# Side-chain swaps in a nanobody against a Jannaschia DUF5333 protein

A polar asparagine, set among leucines and a valine, marks a largely helical site on the DUF5333 domain-containing protein from Jannaschia. Several arginines add positive charge to the same surface. The binder is a nanobody (VHH), numbered sequentially along its chain rather than by an antibody scheme.

Target sequence: MTNRLSLATAAAFALAMTLGQAAAADRYDALRADPQISNGVLVAAIGDLIRDNCPAIGERRARSLLMLNSLVSRARTLGYSVGEIRAYVDDDAEKDRVKAEARRWLSQQGASAGDPASICRLAQREIAAGSTIGRLMYEK

Starting nanobody: EVQLVESGGGLVQPGRSLTLSCAASGFTISNTVMGWYRQAPGKQRELVAAIVVDYGNYADSVKGRFTISRDNAKNSIYLQMNSLRPEDTALYYCAAILRGDDDIYWGQGTQVTVSS

The two are predicted to dock like this:
Amino acid sequence: MTNRLSLATAAAFALAMTLGQAAAADRYDALRADPQISNGVLVAAIGDLIRDNCPAIGERRARSLLMLNSLVSRARTLGYSVGEIRAYVDDDAEKDRVKAEARRWLSQQGASAGDPASICRLAQREIAAGSTIGRLMYEK
Amino acid sequence: EVQLVESGGGLVQPGRSLTLSCAASGFTISNTVMGWYRQAPGKQRELVAAIVVDYGNYADSVKGRFTISRDNAKNSIYLQMNSLRPEDTALYYCAAILRGDDDIYWGQGTQVTVSS
Repeated sequence: MTNRLSLATAAAFALAMTLGQAAAADRYDALRADPQISNGVLVAAIGDLIRDNCPAIGERRARSLLMLNSLVSRARTLGYSVGEIRAYVDDDAEKDRVKAEARRWLSQQGASAGDPASICRLAQREIAAGSTIGRLMYEK
Repeated sequence: EVQLVESGGGLVQPGRSLTLSCAASGFTISNTVMGWYRQAPGKQRELVAAIVVDYGNYADSVKGRFTISRDNAKNSIYLQMNSLRPEDTALYYCAAILRGDDDIYWGQGTQVTVSS
């Protein structure tokens, strides 16, 4: 379980749209392209959006922290230093991009912030199904 | 065998600071999710702070006041607790979150009491 601070600040990955152009962005392309990391980041961002819109849903913090640890371990096997991982996690543009992707995923499931009840129903379905997202949350 | 030994608890006045320490043995903490939980009388044990590599995660109630850190050379974690409040009074446990939902190793705890 990534803590609310970590999920709010670290779960969304960020790469600044730098004036250094696309070449500067290439440094983190392997992180963005890795299926394990990109899916884990998306799962975390979806969890954040659900909890922001459905107060009845809590986070299974220990599970979220273990998932985060596995993503960090994966990034290190791809050759990134701890400092590079921190910089990527803290980048505001990456956080925004992942959050937008999470909103698109919710919409594809028939859920949106404009209809918070739809988000709660989606969360209940994910919990009941034991999905990757559902295993990280519980009904309060 | 895994062992977690907490120290640094005590009685302090509101607004003061305290540093908790946890020395680990039987495993290397560098790749382990480590954390601090607390349990006040009559309440459930709750996560206060956790550290993944060197990235700290905090409960809302302590954000901005508490800082978790790790020293891999000493195989130890710390909790710097600033601006302590009476509500922070609890038994504080060092934890290693190893695998699964409930696979947490606990220390014996160190008491923190914040009182006038």

Nothing here is measured: all structures and binding changes come from computational prediction.

In the starting complex, the nanobody's Val33, Ala50, Val52, Val53 and Asn57 together cover target Leu65, Leu68, Asn69, Val72 and Val82. Its Asn31 hydrogen-bonds to target Asn69 and Arg76, and its Ile97 rests on target Ala62 and Leu66. Binder Asp54 and Asp101 form salt bridges with target Arg86 and Arg63, respectively. Every swap is in the nanobody, and each candidate is compared with the parent sequence, the best design up to that point.

## 1. Thr32 to Met, Asp102 to Glu

Predicted affinity increases when Thr32 to Met in CDR1 is paired with Asp102 to Glu in CDR3. Neither position holds a lasting contact with the target before or after, so direct contacts do not explain the gain. Elsewhere, binder Tyr58 acquires a backbone hydrogen bond to target Arg61, which may reflect an indirect adjustment. Both swaps enter the parent sequence.

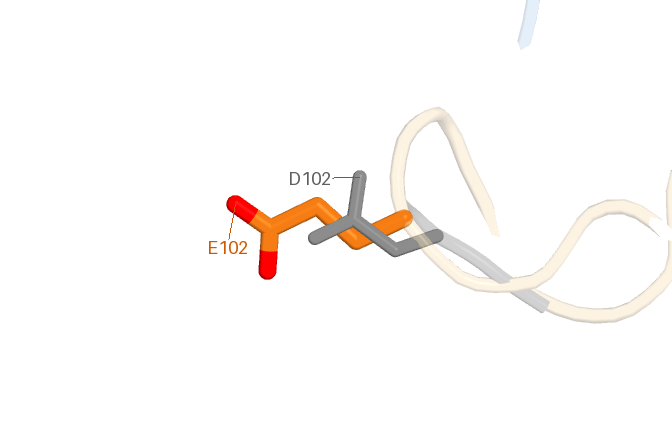
Asp102 to Glu, with the old side chain gray and the new one orange; target residues, blue in close-ups, are too distant to appear here. Throughout, dashed lines are the polar contacts of just the one model drawn; the description keeps to bonds found in a majority of the models.

## 2. Asn31 to Gln, Ala59 to Tyr, Ile97 to Trp

The candidate combining Asn31 to Gln, Ala59 to Tyr and Ile97 to Trp, one swap in each CDR, is strongly disfavored by the calculation. In the parent sequence, Asn31 makes a backbone hydrogen bond to target Asn69, Ala59 grazes target Arg61, and Ile97 lies against target Ala62 and Leu66. The candidate cannot be placed reliably on the target. All three side chains grow, so crowding is plausible, but no single swap can be blamed.

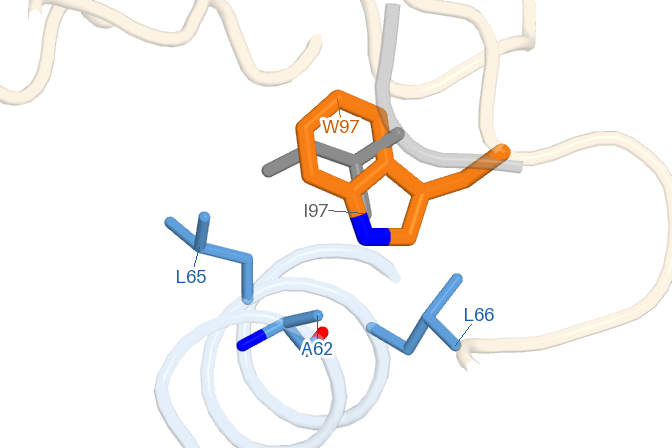
Ile97 to Trp beside target Ala62, Leu65 and Leu66.

## 3. Ala59 to Glu, Ile97 to Gln

With Ala59 to Glu and Ile97 to Gln, predicted affinity decreases sharply, and no dependable binding geometry emerges. Glutamate could in principle pair with target Arg61, whereas glutamine brings a polar amide to the nonpolar patch at target Ala62 and Leu66. Lost hydrophobic packing is a reasonable, unproven explanation.

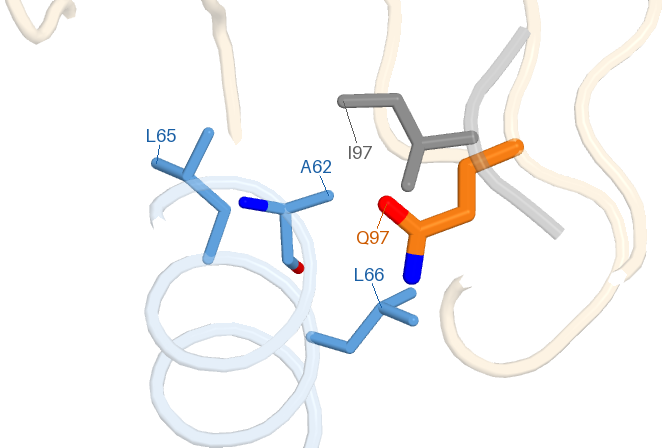
Ile97 to Gln, overlaid on the parent pose, with target Ala62, Leu65 and Leu66.

## 4. Val52 to Leu, Leu98 to Asp, Ile104 to Val

A candidate carrying Val52 to Leu in CDR2, with Leu98 to Asp and Ile104 to Val in CDR3, outperforms the parent sequence in silico. Leucine, one carbon larger than valine, keeps target Leu68 and Asn69 and also reaches Val72. Binder position 98 gives up a faint contact with target Leu66, while position 104 picks one up with target Ala62.

The neighbors rearrange too. Binder Val53 takes over from Asn31 in making a backbone hydrogen bond to target Asn69, and trades target Val82 for Val72. Framework Leu47 replaces binder Val33 against target Leu65. A better-seated CDR2 may account for the gain, although the swaps are not separated here. All three are carried forward.

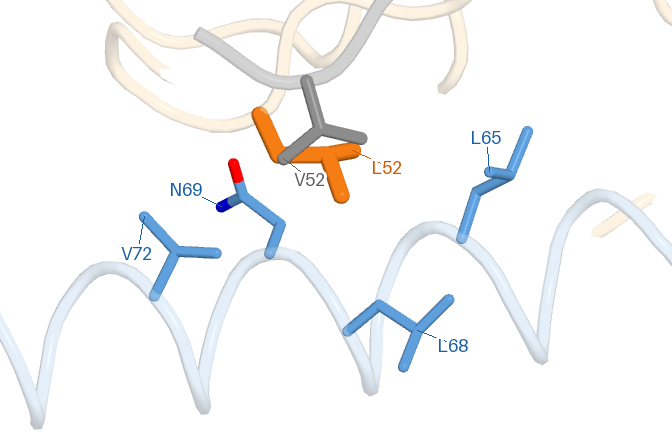
Val52 to Leu among target Leu65, Leu68, Asn69 and Val72.

## 5. Leu52 to Val, Gly100 to Ser, Asp101 to Thr

Reverting Leu52 to Val, together with Gly100 to Ser and Asp101 to Thr in CDR3, decreases predicted affinity. Valine still meets target Leu68, Asn69 and Val72, while the CDR3 positions lose marginal contacts with target Arg60, Ala62, Arg63 and Leu66. Binder Asn57 even gains target Leu68, and binder Glu102 forms a salt bridge with target Arg135. The contacts give no clear cause, though valine may fill the space less snugly.

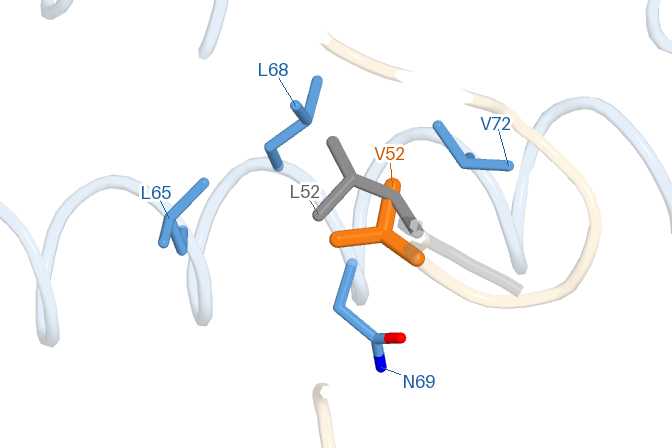
Leu52 to Val facing target Leu65, Leu68, Asn69 and Val72.

## 6. Leu52 to Val, Tyr55 to Phe

The calculation heavily disfavors the CDR2 pair Leu52 to Val and Tyr55 to Phe. Position 52 exchanges target Val72 for Leu65. Phenylalanine retains the tyrosine's contacts with target Val72, Ile85 and Arg86 and adds Val82, but binder Val53 loses both its hydrogen bond to target Asn69 and its contact with Val72. The drop exceeds that of candidate 5, which shares the valine, suggesting that the tyrosine hydroxyl helps position the loop.

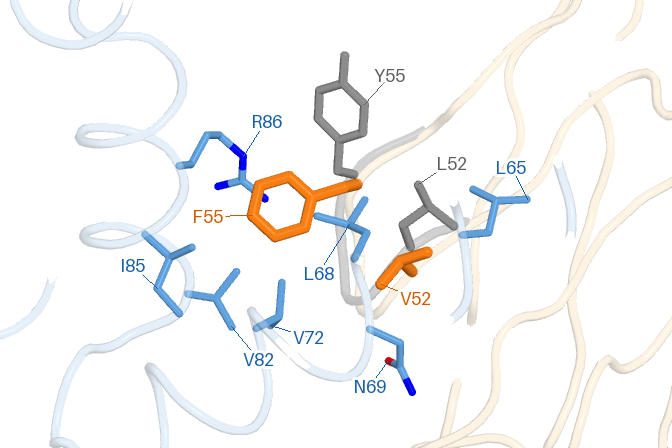
Tyr55 to Phe and Leu52 to Val, with the parent overlaid on the new pose, near target Leu68, Asn69, Val72, Ile85 and Arg86.

## 7. Tyr58 to Val, Ile97 to Tyr

Swapping Tyr58 to Val and Ile97 to Tyr yields a candidate that greatly underperforms in silico. In the parent sequence, Tyr58 of CDR2 only brushes target Arg86, whereas Ile97 nestles against target Ala62, Leu65 and Leu66. The new complex is too uncertain to interpret, but an aromatic ring may fit poorly where the compact isoleucine sits.

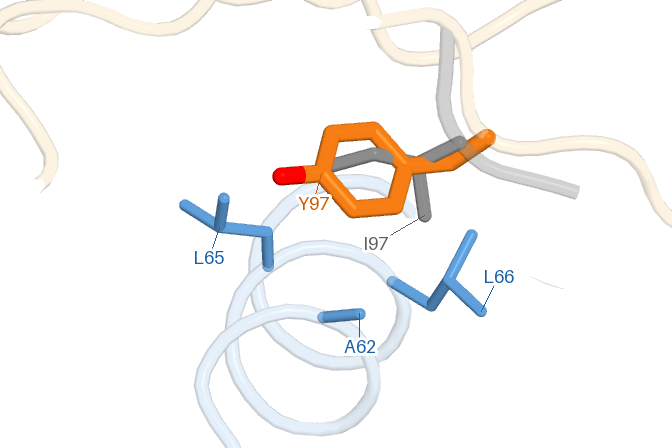
Ile97 to Tyr, superposed on the parent pose, with target Ala62, Leu65 and Leu66.

## 8. Asn57 to Tyr, Asp101 to Thr, Glu102 to Asp

Predicted affinity is essentially unchanged by Asn57 to Tyr, Asp101 to Thr and Glu102 to Asp. The new CDR2 tyrosine lies on target Leu65 and Leu68, where asparagine only skimmed Leu65. In CDR3, position 101 loses its weak contacts, and position 102 moves from the edge of target Arg63 onto Leu66. Binder Gly56 also loses a backbone hydrogen bond to target Arg86, so gains and losses may cancel. The parent sequence is retained.

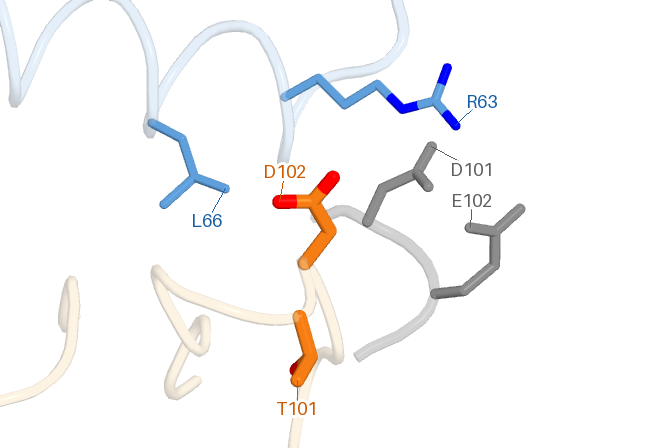
Glu102 to Asp and Asp101 to Thr, with the parent overlaid on the new pose, beside target Arg63 and Leu66.

## 9. Leu52 to Val, Tyr55 to Leu, Gly100 to Ser

A large decrease in predicted affinity follows Leu52 to Val, Tyr55 to Leu and Gly100 to Ser. Valine keeps the same partners, but Leu55 contacts target Val82 and Arg86 without the ring's reach to Val72 and Ile85. Binder Val53 loses target Ser73 and its hydrogen bond to Asn69, and binder Asp54 no longer lies against target Arg76. Candidate 5 shares the other two swaps and suffers less, which points to a role for Tyr55.

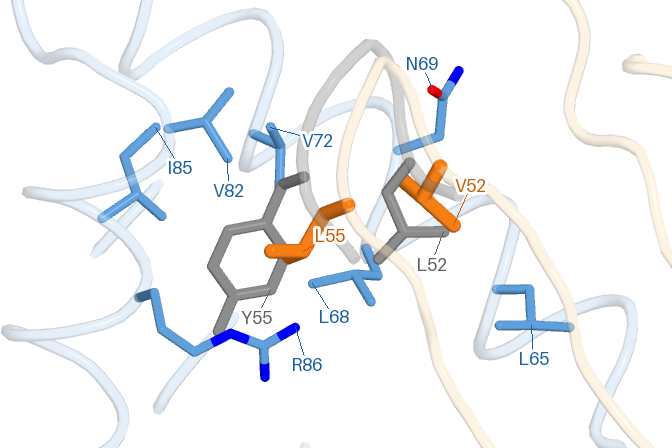
Leu52 to Val and Tyr55 to Leu, with target residues including Asn69, Val72, Val82, Ile85 and Arg86.

## 10. Asp54 to Ile, Glu102 to Gln

Together, Asp54 to Ile and Glu102 to Gln are strongly disfavored by the calculation. The parent's Asp54, in CDR2, sits against target Val82 and forms a salt bridge with Arg76, while its Glu102 scarcely reaches target Arg63. The candidate has no well-defined position on the target. Removing two negative charges beside an arginine-rich site probably costs electrostatic attraction, with the salt bridge the likelier loss to matter.

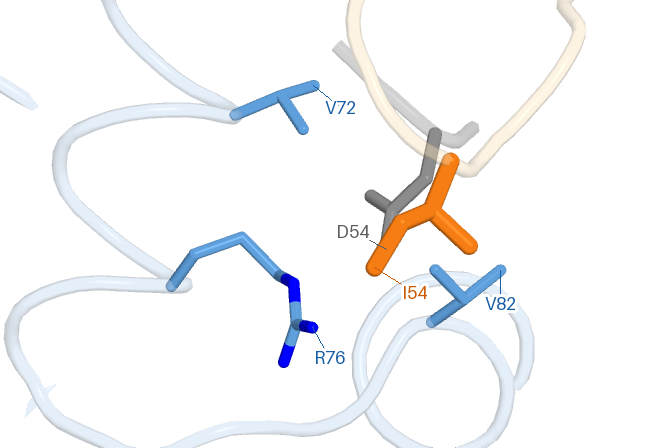
Asp54 to Ile, overlaid on the parent pose, near target Val72, Arg76 and Val82.

## 11. Val53 to Met, Ile97 to Tyr, Arg99 to Met

The candidate with Val53 to Met, Ile97 to Tyr and Arg99 to Met underperforms by a wide margin in silico, and its placement is unreliable. The parent's Val53 fits against target Val72 and Ser73 while hydrogen-bonding to Asn69; its Arg99 has only a glancing contact with target Leu66. Larger side chains at binder positions 53 and 97 could disturb the CDR2 and CDR3 footholds at once.

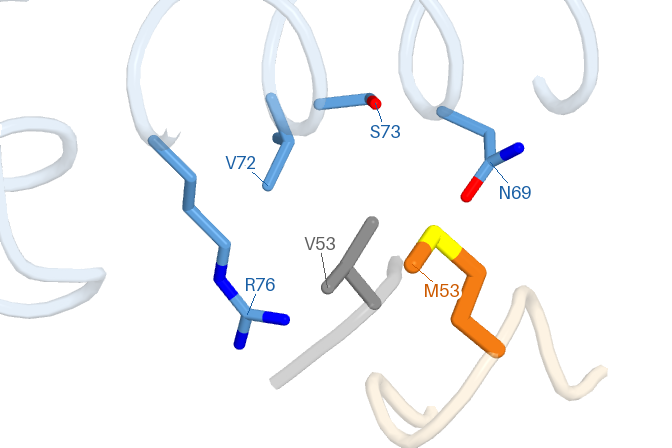
Val53 to Met next to target Asn69, Val72, Ser73 and Arg76.

## 12. Leu52 to Lys, Val53 to Asn, Asp54 to Phe

Predicted affinity decreases steeply with Leu52 to Lys, Val53 to Asn and Asp54 to Phe, and no trustworthy complex results. The swaps invert the chemistry of this CDR2 segment: charged or polar groups replace the hydrocarbon covering target Leu68 and Val72, and a nonpolar ring replaces the partner of target Arg76. Any of these mismatches could contribute.

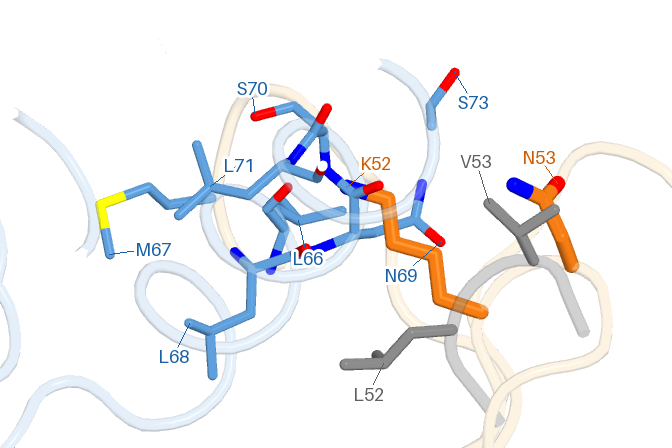
Leu52 to Lys and Val53 to Asn, superposed on the parent pose, with target residues including Leu68, Asn69 and Ser73.

## 13. Leu52 to Val, Tyr55 to Phe, Gly56 to Thr

Combining Leu52 to Val, Tyr55 to Phe and Gly56 to Thr is heavily disfavored by the calculation. The first two swaps still allow a defined complex in candidate 6, but with threonine added the placement becomes uncertain. Binder Gly56 makes a backbone hydrogen bond to target Arg86, and a branched residue may resist the loop shape that glycine permits.

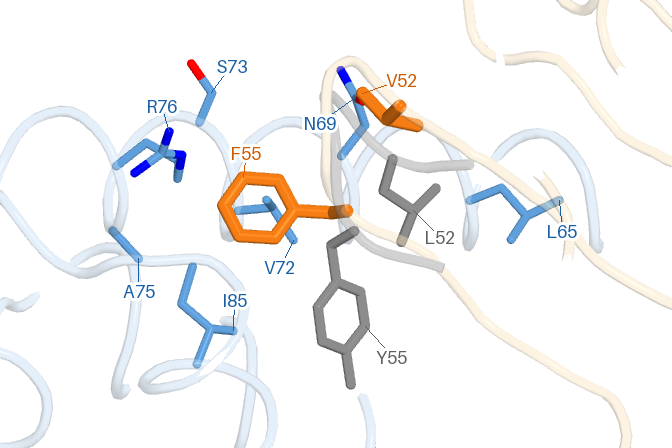
Tyr55 to Phe and Leu52 to Val, overlaid on the parent pose, near target Leu65, Asn69, Val72, Arg76 and Ile85.

## 14. Tyr55 to Trp, Val104 to Tyr

With Tyr55 to Trp and Val104 to Tyr, the candidate markedly underperforms in silico. Tryptophan keeps target Val72 and Arg86 but exchanges Ile85 for Val82 and Val89, while Tyr104 settles on target Ala62. The nanobody shifts: its Leu52 and Val53 both leave target Val72, and Val53 loses the hydrogen bond to target Asn69. The added bulk seems to gain contacts at the cost of unseating CDR2, though either swap could be responsible.

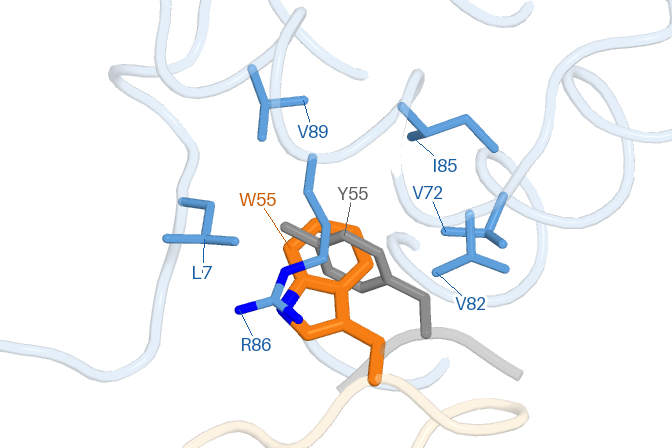
Tyr55 to Trp with target residues including Val72, Val82, Ile85, Arg86 and Val89.

## 15. Asp54 to Ile, Gly56 to Gln

Asp54 to Ile with Gly56 to Gln greatly decreases predicted affinity and leaves the binding mode unresolved. One swap removes the charge that pairs with target Arg76, and the other replaces the glycine bonded to target Arg86. The result agrees with candidates 10 and 13 without separating the two effects.

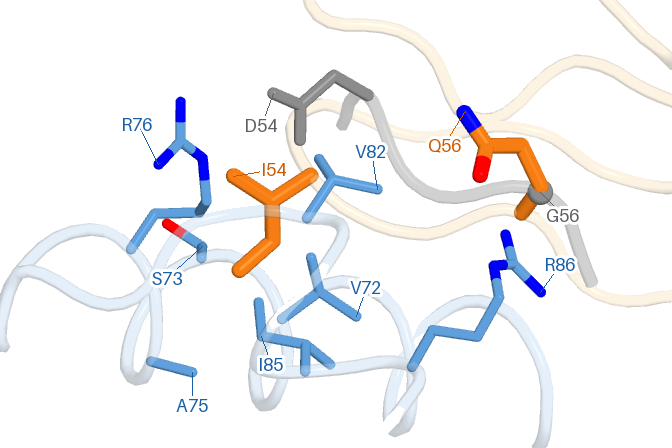
Asp54 to Ile and Gly56 to Gln, superposed on the parent pose, near target Val72, Arg76, Val82 and Arg86.

## The resulting design and the target's preferences

Candidate 4 is the best design overall, with a confidently modelled interface and a predicted affinity far above that of the start. It carries Thr32 to Met, Val52 to Leu, Leu98 to Asp, Asp102 to Glu and Ile104 to Val.

Final nanobody: EVQLVESGGGLVQPGRSLTLSCAASGFTISNMVMGWYRQAPGKQRELVAAILVDYGNYADSVKGRFTISRDNAKNSIYLQMNSLRPEDTALYYCAAIDRGDEDVYWGQGTQVTVSS

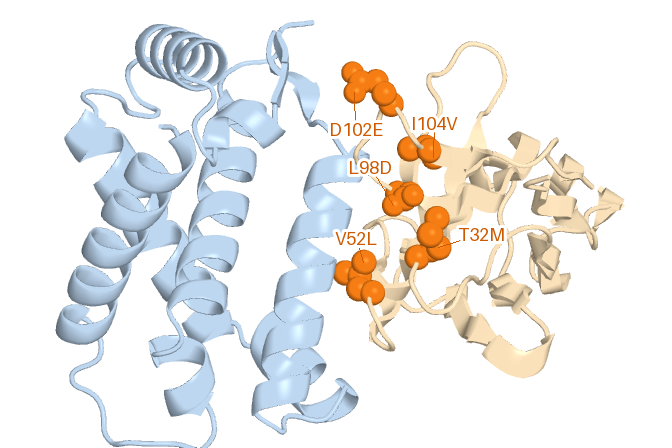
The whole final complex, with the target pale blue, the nanobody pale orange and side chains that differ from the start as orange spheres.

The predictions favor an interface led by CDR2, although each preference is inferred from swaps made in combination. Leucine suits binder position 52, spanning target Leu68, Asn69 and Val72. Valine at 53 fits against target Val72 and Ser73 and keeps a backbone hydrogen bond to Asn69. Aspartate at 54 pairs with target Arg76, tyrosine at 55 covers target Val72, Ile85 and Arg86, and glycine at 56 allows a backbone hydrogen bond to target Arg86. A second, aliphatic group of binder residues, Val33, Leu47, Ala50 and Ile97, covers the surface around target Leu65 and Leu66.

The calculations disfavor candidates with aromatic or polar residues at binder position 97, hydrophobic replacements for Asp54, larger residues in place of Gly56, or Phe, Leu or Trp in place of Tyr55. Binder positions 57, 101 and 102 appear more tolerant. Extra contacts alone do not ensure higher predicted affinity, and the changes to avoid are those that loosen CDR2 from target Asn69 and Val72.